Editing a helical minibinder against a BlaI/MecI/CopY family regulator

Target, a BlaI/MecI/CopY family transcriptional regulator from a Chloroflexota bacterium: MGAESAQGGGLDRLLGGLEREIMELLWLRGETSVRDVFEALNARRSEGRQLAYTTVMTVMARLADKGLLARHLVGKAHAYRVTCSRDMFLASASENLARQLVEDFGEAAIAGFVNVLQRVAPERLAALRRRARVRDADAFS

Starting binder, 74 residues: MRIEDMTLDELKRQMAANEARHEELLQRIDALRAEGSPEALAEAERLSDEAYRISEINQEMNEEYQAKKARANQ

Computed backbone of the complex, before any changes:
Amino acid sequence: MGAESAQGGGLDRLLGGLEREIMELLWLRGETSVRDVFEALNARRSEGRQLAYTTVMTVMARLADKGLLARHLVGKAHAYRVTCSRDMFLASASENLARQLVEDFGEAAIAGFVNVLQRVAPERLAALRRRARVRDADAFS
Amino acid sequence: MRIEDMTLDELKRQMAANEARHEELLQRIDALRAEGSPEALAEAERLSDEAYRISEINQEMNEEYQAKKARANQ
Repeated sequence: MGAESAQGGGLDRLLGGLEREIMELLWLRGETSVRDVFEALNARRSEGRQLAYTTVMTVMARLADKGLLARHLVGKAHAYRVTCSRDMFLASASENLARQLVEDFGEAAIAGFVNVLQRVAPERLAALRRRARVRDADAFS
Repeated sequence: MRIEDMTLDELKRQMAANEARHEELLQRIDALRAEGSPEALAEAERLSDEAYRISEINQEMNEEYQAKKARANQ
């Protein structure tokens, strides 16, 4: 059993602070140079909090090592793009967490999740049940 | 020379050199990973560590540059 599970929900639990800022920029802008990311990050920072260019380069390279970004050369510098959408990233992380809970607790985890949804978000649970019935109908057609 | 002893011009020049070196390291890392042999992958890891060290030093230089620049404007 590998250690592939997400540590929790939400972007703050999946990504460090600077990693999250960079991913949000790239999910919004698409393919972007390191220079453009560097300038955008520093525009939001006070003079004493400015990032060095190589700090931004290093974090972007690490995100690429994790498979979240891809890069290619444009002249003598790299340009980066996201490998999946923000929604796809969150969905994958959520799926990994759900898998881990079922592996650890089995049917009790499933029953617990349904009970929580019924209590705190009954309309979302009803919507999920409607979608499941539609999917079952399509799968058998 | 210690970073605290560097002039603004010296800091700017060294930071630019560090940026160029970091880009060169990334290009070599990409090429080594494309080769994919165990030896190439091991070298790519060593170069990744070097790039990280350059980034740490360059952040220190940037902090000193900003501090010196703020004093010069007072």

The binder lays two helices across the site. Helix 1 runs from target Y53, T54 and M57 toward target D65, R71 and H78. Helix 2 crosses target T54, T55 and T58 and reaches the loop carrying target Q50 and A52. All structures and outcomes here are computed, with each verdict resting on how a predicted interface scores and not on an assay. Each variant is made from the parent, the best design so far.

1. E23->L/Y52->I/S55->E. Binder E23 lies against target M57 and A77 and hydrogen-bonds to target H78. Y52 covers target T58 and R62, and S55 sits on target T54 and T58, hydrogen-bonding to the latter. The variant scores far below the parent and has no reliable pose. Forcing a long, charged glutamate against the threonines is a plausible cause, though no edit is isolated.

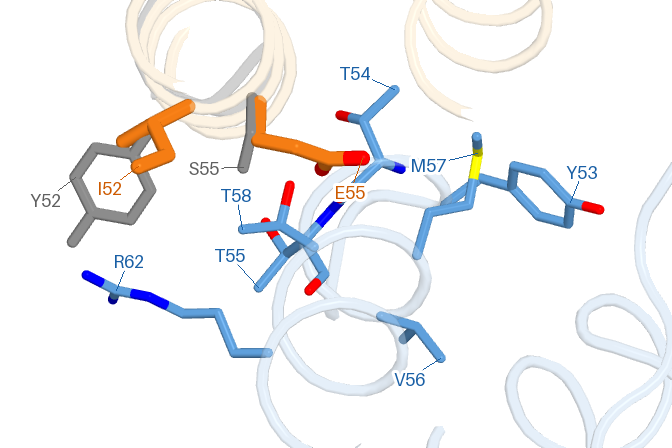
S55->E and Y52->I overlaid on the parent's pose, with old side chains gray, new ones orange, and target residues including T54, T58 and R62 blue. These views use one predicted model apiece and draw its polar contacts as dashes; the description keeps to bonds found in a majority of the models.

2. E19->M/D30->Q/S55->N. Binder E19 rests on target Y53 and T54, D30 makes a salt bridge to target R71 and a hydrogen bond to target H78, and S55 bonds to target T58. This set scores far below the parent. Its placement is uncertain; the lost charge at 30 or the added bulk at 55 could be responsible.

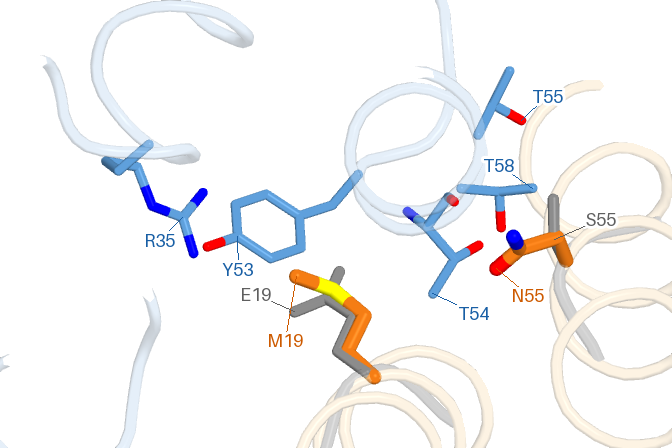
S55->N and E19->M overlaid on the parent's pose, near target Y53, T54 and T58.

3. Q66->Y. Near the end of helix 2, the glutamine touches target Q50. Tyrosine scores above it, and this variant becomes the parent. The ring keeps that contact and also reaches target E47, so its broad face probably covers the loop better.

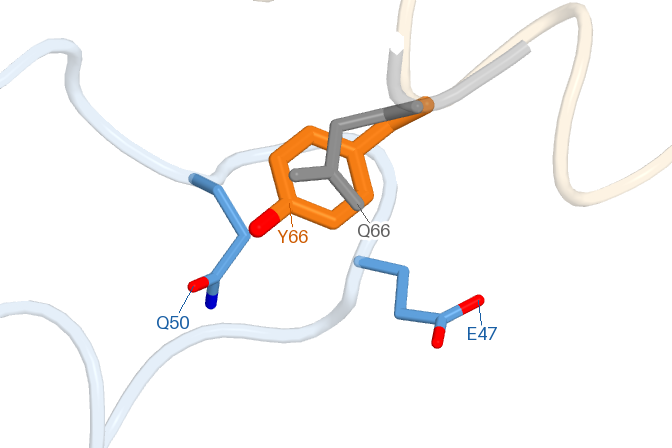
Q66->Y beside target E47 and Q50.

4. E19->V/D30->N/R33->K. In helix 1, E19 contacts target Y53 and T54, and D30 engages target R71 and H78. Binder R33 pairs with target D65 while lying near the like charge of target R71. The result is far below the parent, with no dependable pose. Asparagine cannot keep the salt bridge at 30, which may matter, but the other edits could contribute.

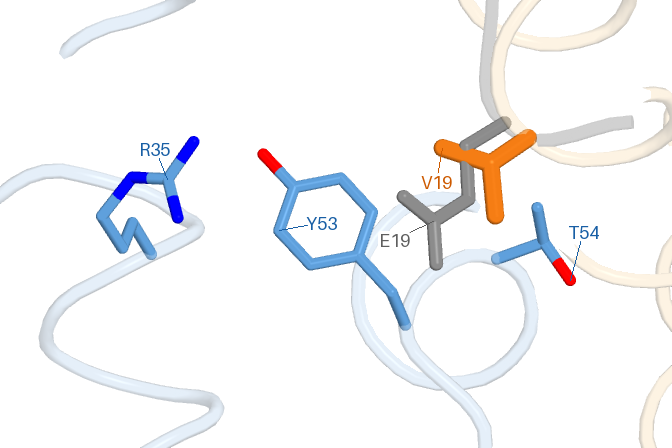
E19->V with target R35, Y53 and T54.

5. H22->Q/S55->I/N62->M. Binder H22 lies on target T54 and M57, and both it and S55 hydrogen-bond to target T58. N62 touches target A52 and bonds to the backbone of target Q50. Together the edits score far below the parent, and the binder cannot be placed with confidence. Isoleucine at 55 is a suspect, since it puts a branched hydrocarbon where a small hydroxyl fits.

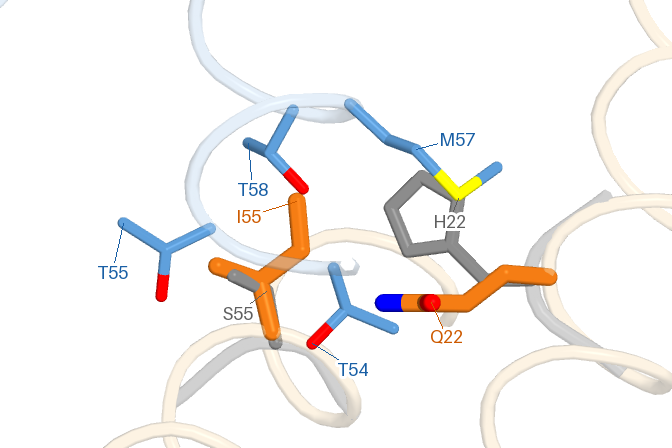
S55->I and H22->Q overlaid on the parent's pose, near target T54, M57 and T58.

6. H22->Q/L26->M/N62->T. Binder H22 contacts target T54, M57 and T58; L26 only grazes target A61, R71, H78 and Y80; N62 meets target Q50 and A52. The variant scores above the parent, and all three edits carry forward. Q22 adds a hydrogen bond to the backbone of target T54, M26 settles on target A61, and T62 rests against the loop without the old backbone bond. Binder E19 trades target T54 for a salt bridge with target R35, and E23 gains a bond to target Y53. The credit cannot be divided, but Q22 is tolerated here, which points to the other edits in variant 5.

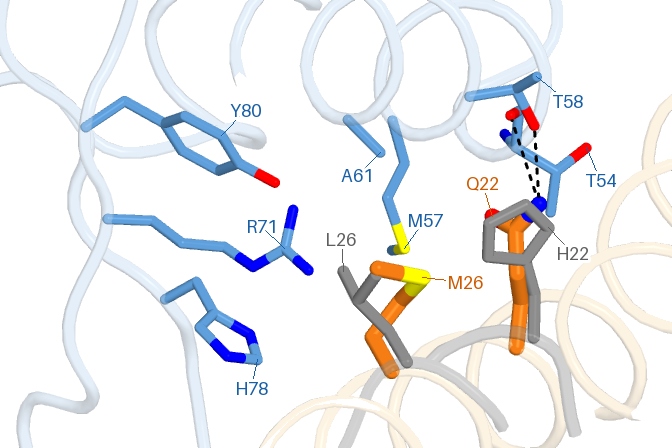
H22->Q and L26->M with target T54, M57, T58 and A61.

7. Y52->S. This helix 2 tyrosine leans on target R62. Serine scores level with the parent and is not kept. It hydrogen-bonds to the same arginine, so either the two contacts are of similar worth or the position contributes little.

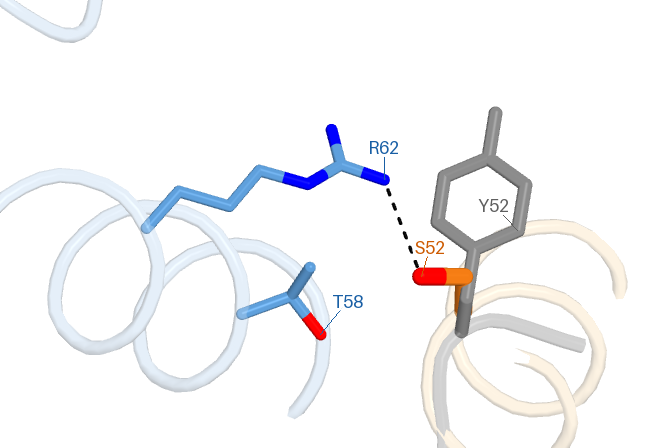
Y52->S near target T58 and R62.

8. I54->M. The isoleucine, in helix 2, just brushes target T54. The score is essentially unchanged, and the parent stays. Methionine finds no lasting contact, consistent with a position at the margin of the interface.

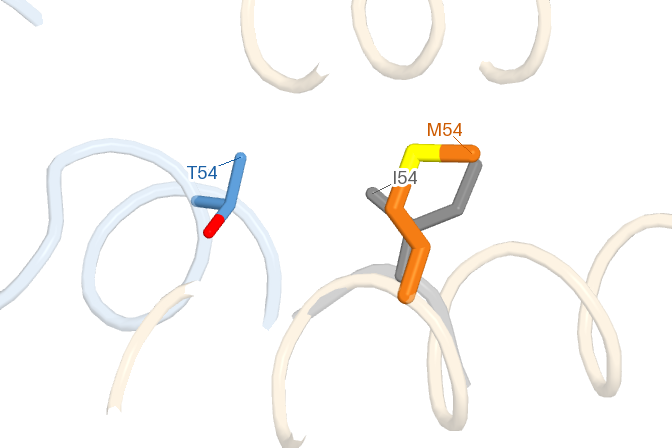
I54->M beside target T54.

9. E23->P/Q59->P/Y66->R. Binder E23 contacts target Y53 and M57, and Y66 covers target E47 and Q50. Q59 hydrogen-bonds to target T55 and the backbone of target Q50 and A52. This variant falls far below the parent and yields no trustworthy pose. Proline lacks the backbone NH that a helix needs, so both helices may be distorted as well as losing side-chain bonds.

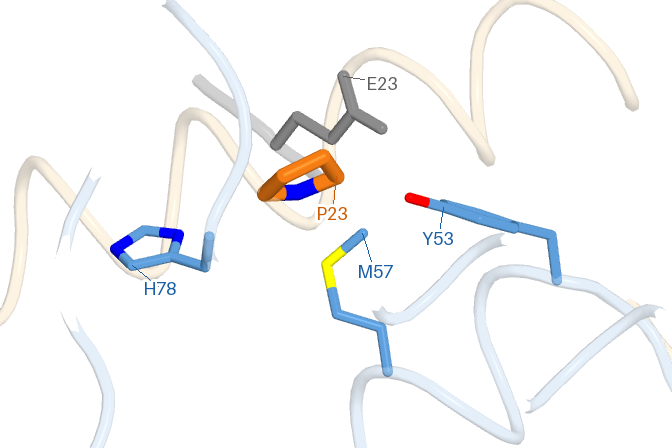
E23->P overlaid on the parent's pose, near target Y53, M57 and H78.

10. D30->E. The aspartate pairs with target R71 and hydrogen-bonds to target H78. Glutamate scores below the parent. It keeps the histidine bond but loses the salt bridge; binder Q27 also leaves target L73, and S55 loses its bond to the backbone of target T54. With the charge unchanged, the extra methylene probably misplaces the carboxylate.

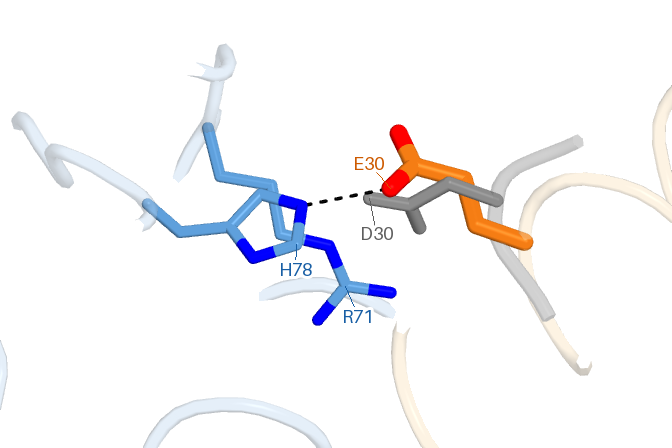
D30->E with target R71 and H78.

11. Y66->L. The ring lies over target E47 and Q50. With leucine, the design scores far below the parent. Both loop residues are still touched, and only a distant bond from binder S55 to the backbone of target T54 disappears. Ring shape or the hydroxyl may matter, but the contacts do not explain so large a drop.

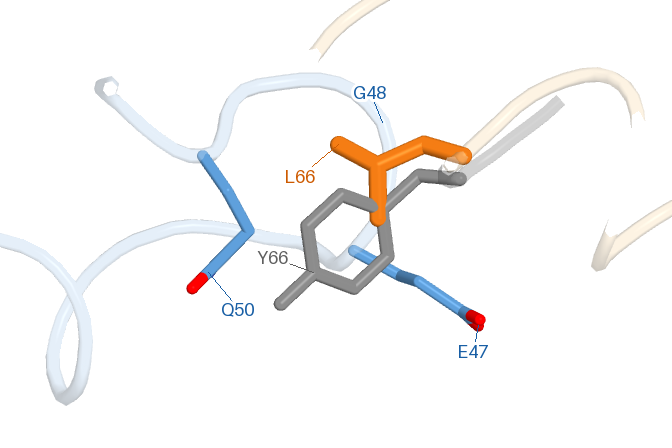
Y66->L beside target E47, G48 and Q50.

12. Q59->E. The glutamine nestles against target L51 and A52, bonding to target T55 and the backbone of target Q50 and A52. The variant scores far below the parent. Glutamate only skims target A52 and T55. Its shape is similar, but it cannot donate hydrogen bonds, and backbone carbonyls would likely repel its charge.

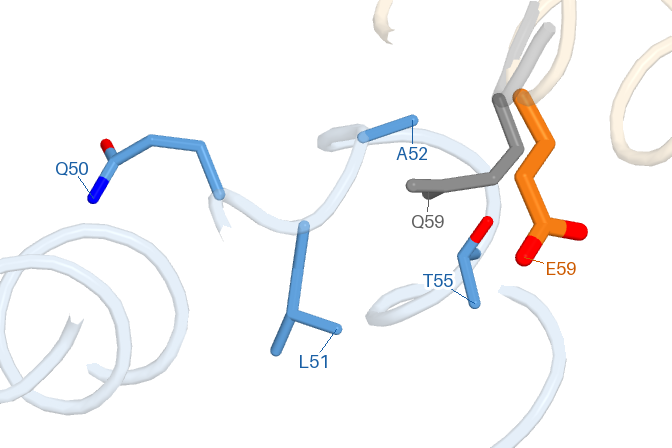
Q59->E with target Q50, L51, A52 and T55.

13. Q22->W/Q27->Y/Y66->F. Binder Q22 contacts target T54, M57 and T58; Q27 touches target L73 and bonds to the backbone of target K76; Y66 covers target E47 and Q50. The combination scores below the parent. W22 extends to target A61 and F66 keeps the loop contacts, but Y27 holds nothing steadily. The links from binder E19 to target R35 and from E23 to target Y53 also go. These polar losses may outweigh the added packing.

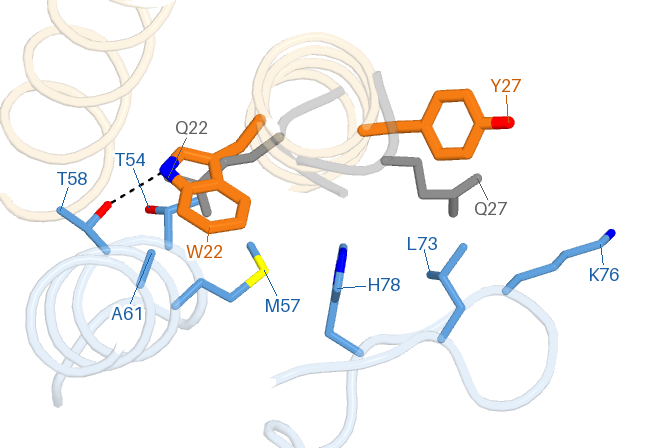
Q22->W and Q27->Y with target M57, T58, A61, L73 and K76.

14. Q22->R. The glutamine lies on target T54 and M57, bonding to the former's backbone and to target T58. Arginine scores far below the parent and leaves the pose unresolved. A long cation probably fits poorly against this close, uncharged patch.

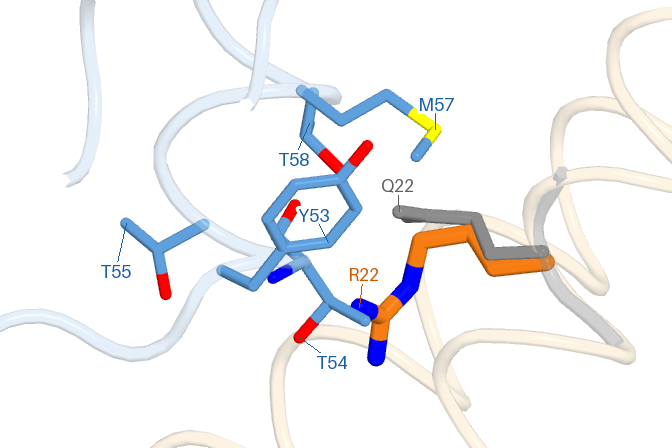
Q22->R overlaid on the parent's pose, near target T54, M57 and T58.

15. Q22->G. The edit replaces the same glutamine, which contacts target T54, M57 and T58. Glycine scores above the parent and is carried forward. It hardly reaches target M57, and binder M26 leaves target A61, but binder Y52 and S55 now press on target T58, and N58 on target A52. Removing the side chain seems to let helix 2 seat more closely.

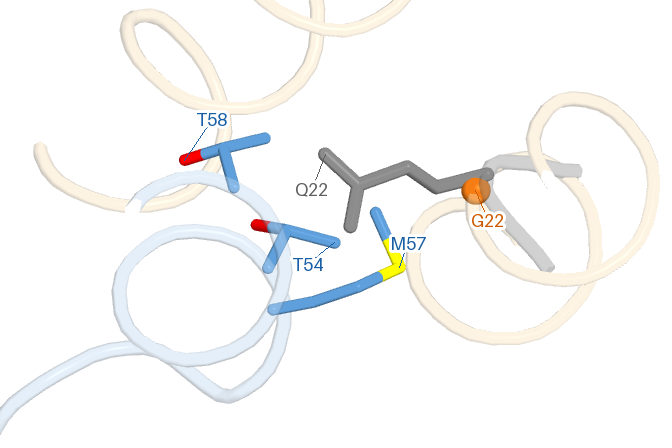
Q22->G with target T54, M57 and T58.

16. E23->M. The glutamate hydrogen-bonds to target Y53 and lies against that ring and target M57 and A77. Methionine scores on a par with the parent and is not adopted. It still touches target Y53 and A77, while binder M26 regains target A61, so nonpolar contact may offset the lost bond.

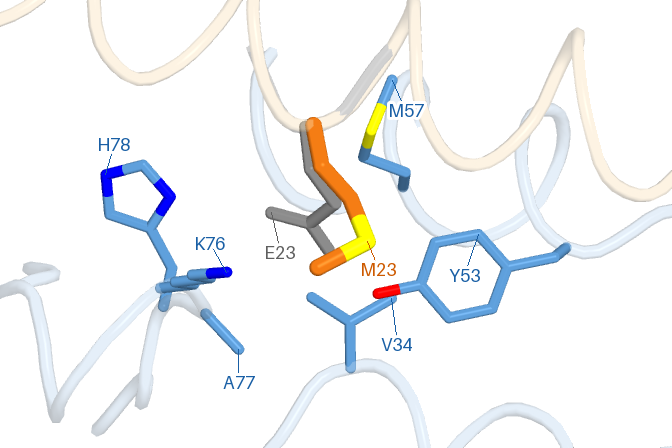
E23->M among target Y53, M57 and A77.

17. E23->V/D30->M/A51->D. Binder E23 meets target Y53, M57 and A77, D30 holds target R71 and H78, and A51 grazes target T58. The score lands far below the parent's, without a credible pose. Losing D30 is again a candidate cause, though valine's poor helix propensity or the new charge at 51 could also hurt.

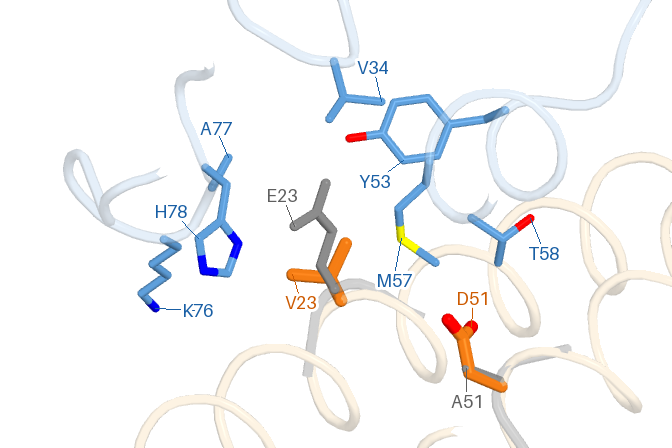
E23->V and A51->D overlaid on the parent's pose, near target Y53, M57, T58 and A77.

18. D49->L. This helix 2 aspartate has no stable contact with the target. The variant scores about even with the parent, which is retained. Leucine finds no partner either, presumably why the change in chemistry matters so little.

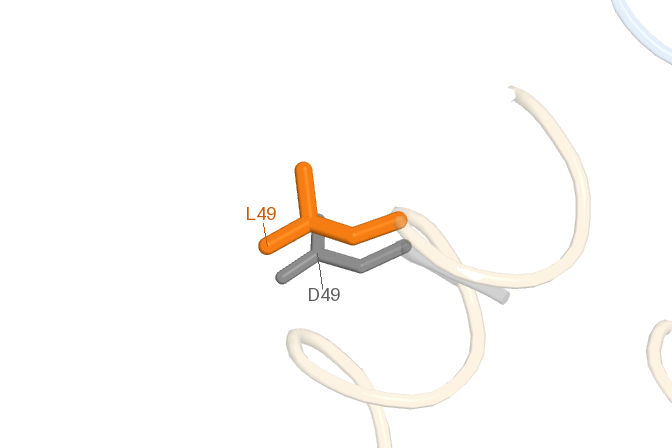
D49->L, with no target residue near enough to draw.

19. Y52->S. In the current parent, the tyrosine rests on target T58. Serine scores much the same, and the parent stands. It makes no persistent contact, which suggests, as in variant 7, that the ring is dispensable.

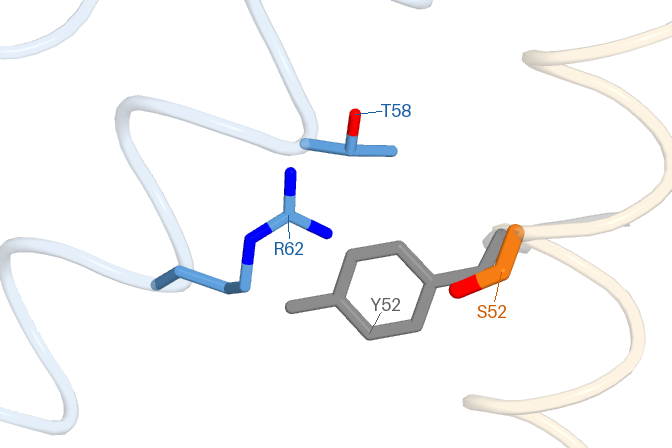
Y52->S with target T58 and R62.

The best design is variant 15, which carries H22->G/L26->M/N62->T/Q66->Y. It scores far above the start, and its interface is predicted with confidence.

Final sequence: MRIEDMTLDELKRQMAANEARGEELMQRIDALRAEGSPEALAEAERLSDEAYRISEINQEMTEEYYAKKARANQ

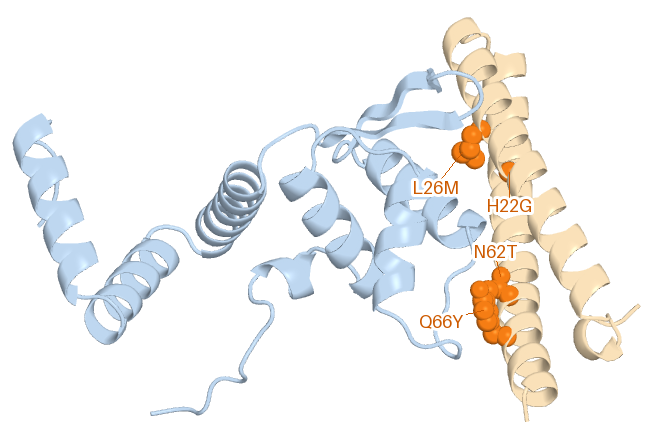
The whole final complex, with the target pale blue, the binder pale orange, and side chains that differ from the start as orange spheres.

On helix 2, the predictions favor glutamine at binder position 59, whose amide bonds to the target's loop backbone and T55, and tyrosine at 66 over target E47 and Q50. Binder S55 and N58 supply compact polar groups against the target's threonines. Every variant that enlarges S55 scores far lower, although each carries other edits too.

On helix 1, they favor aspartate at 30, with the charge and reach to meet target R71 and H78, and glycine at 22, where leaving room appears more useful than making bonds. Binder E19, Q27 and R33 add polar links to target R35, K76 and D65, but none is tested alone, and neither is M26 or T62. Binder positions 49, 52 and 54 tolerate the single edits tried, and 23 accepts methionine.

For predicted binding, the edits to avoid are arginine at 22, glutamate at 30 or 59, and leucine at 66. Combined edits also argue, less directly, against a neutral residue at 30, bulk at 55 and proline within either helix.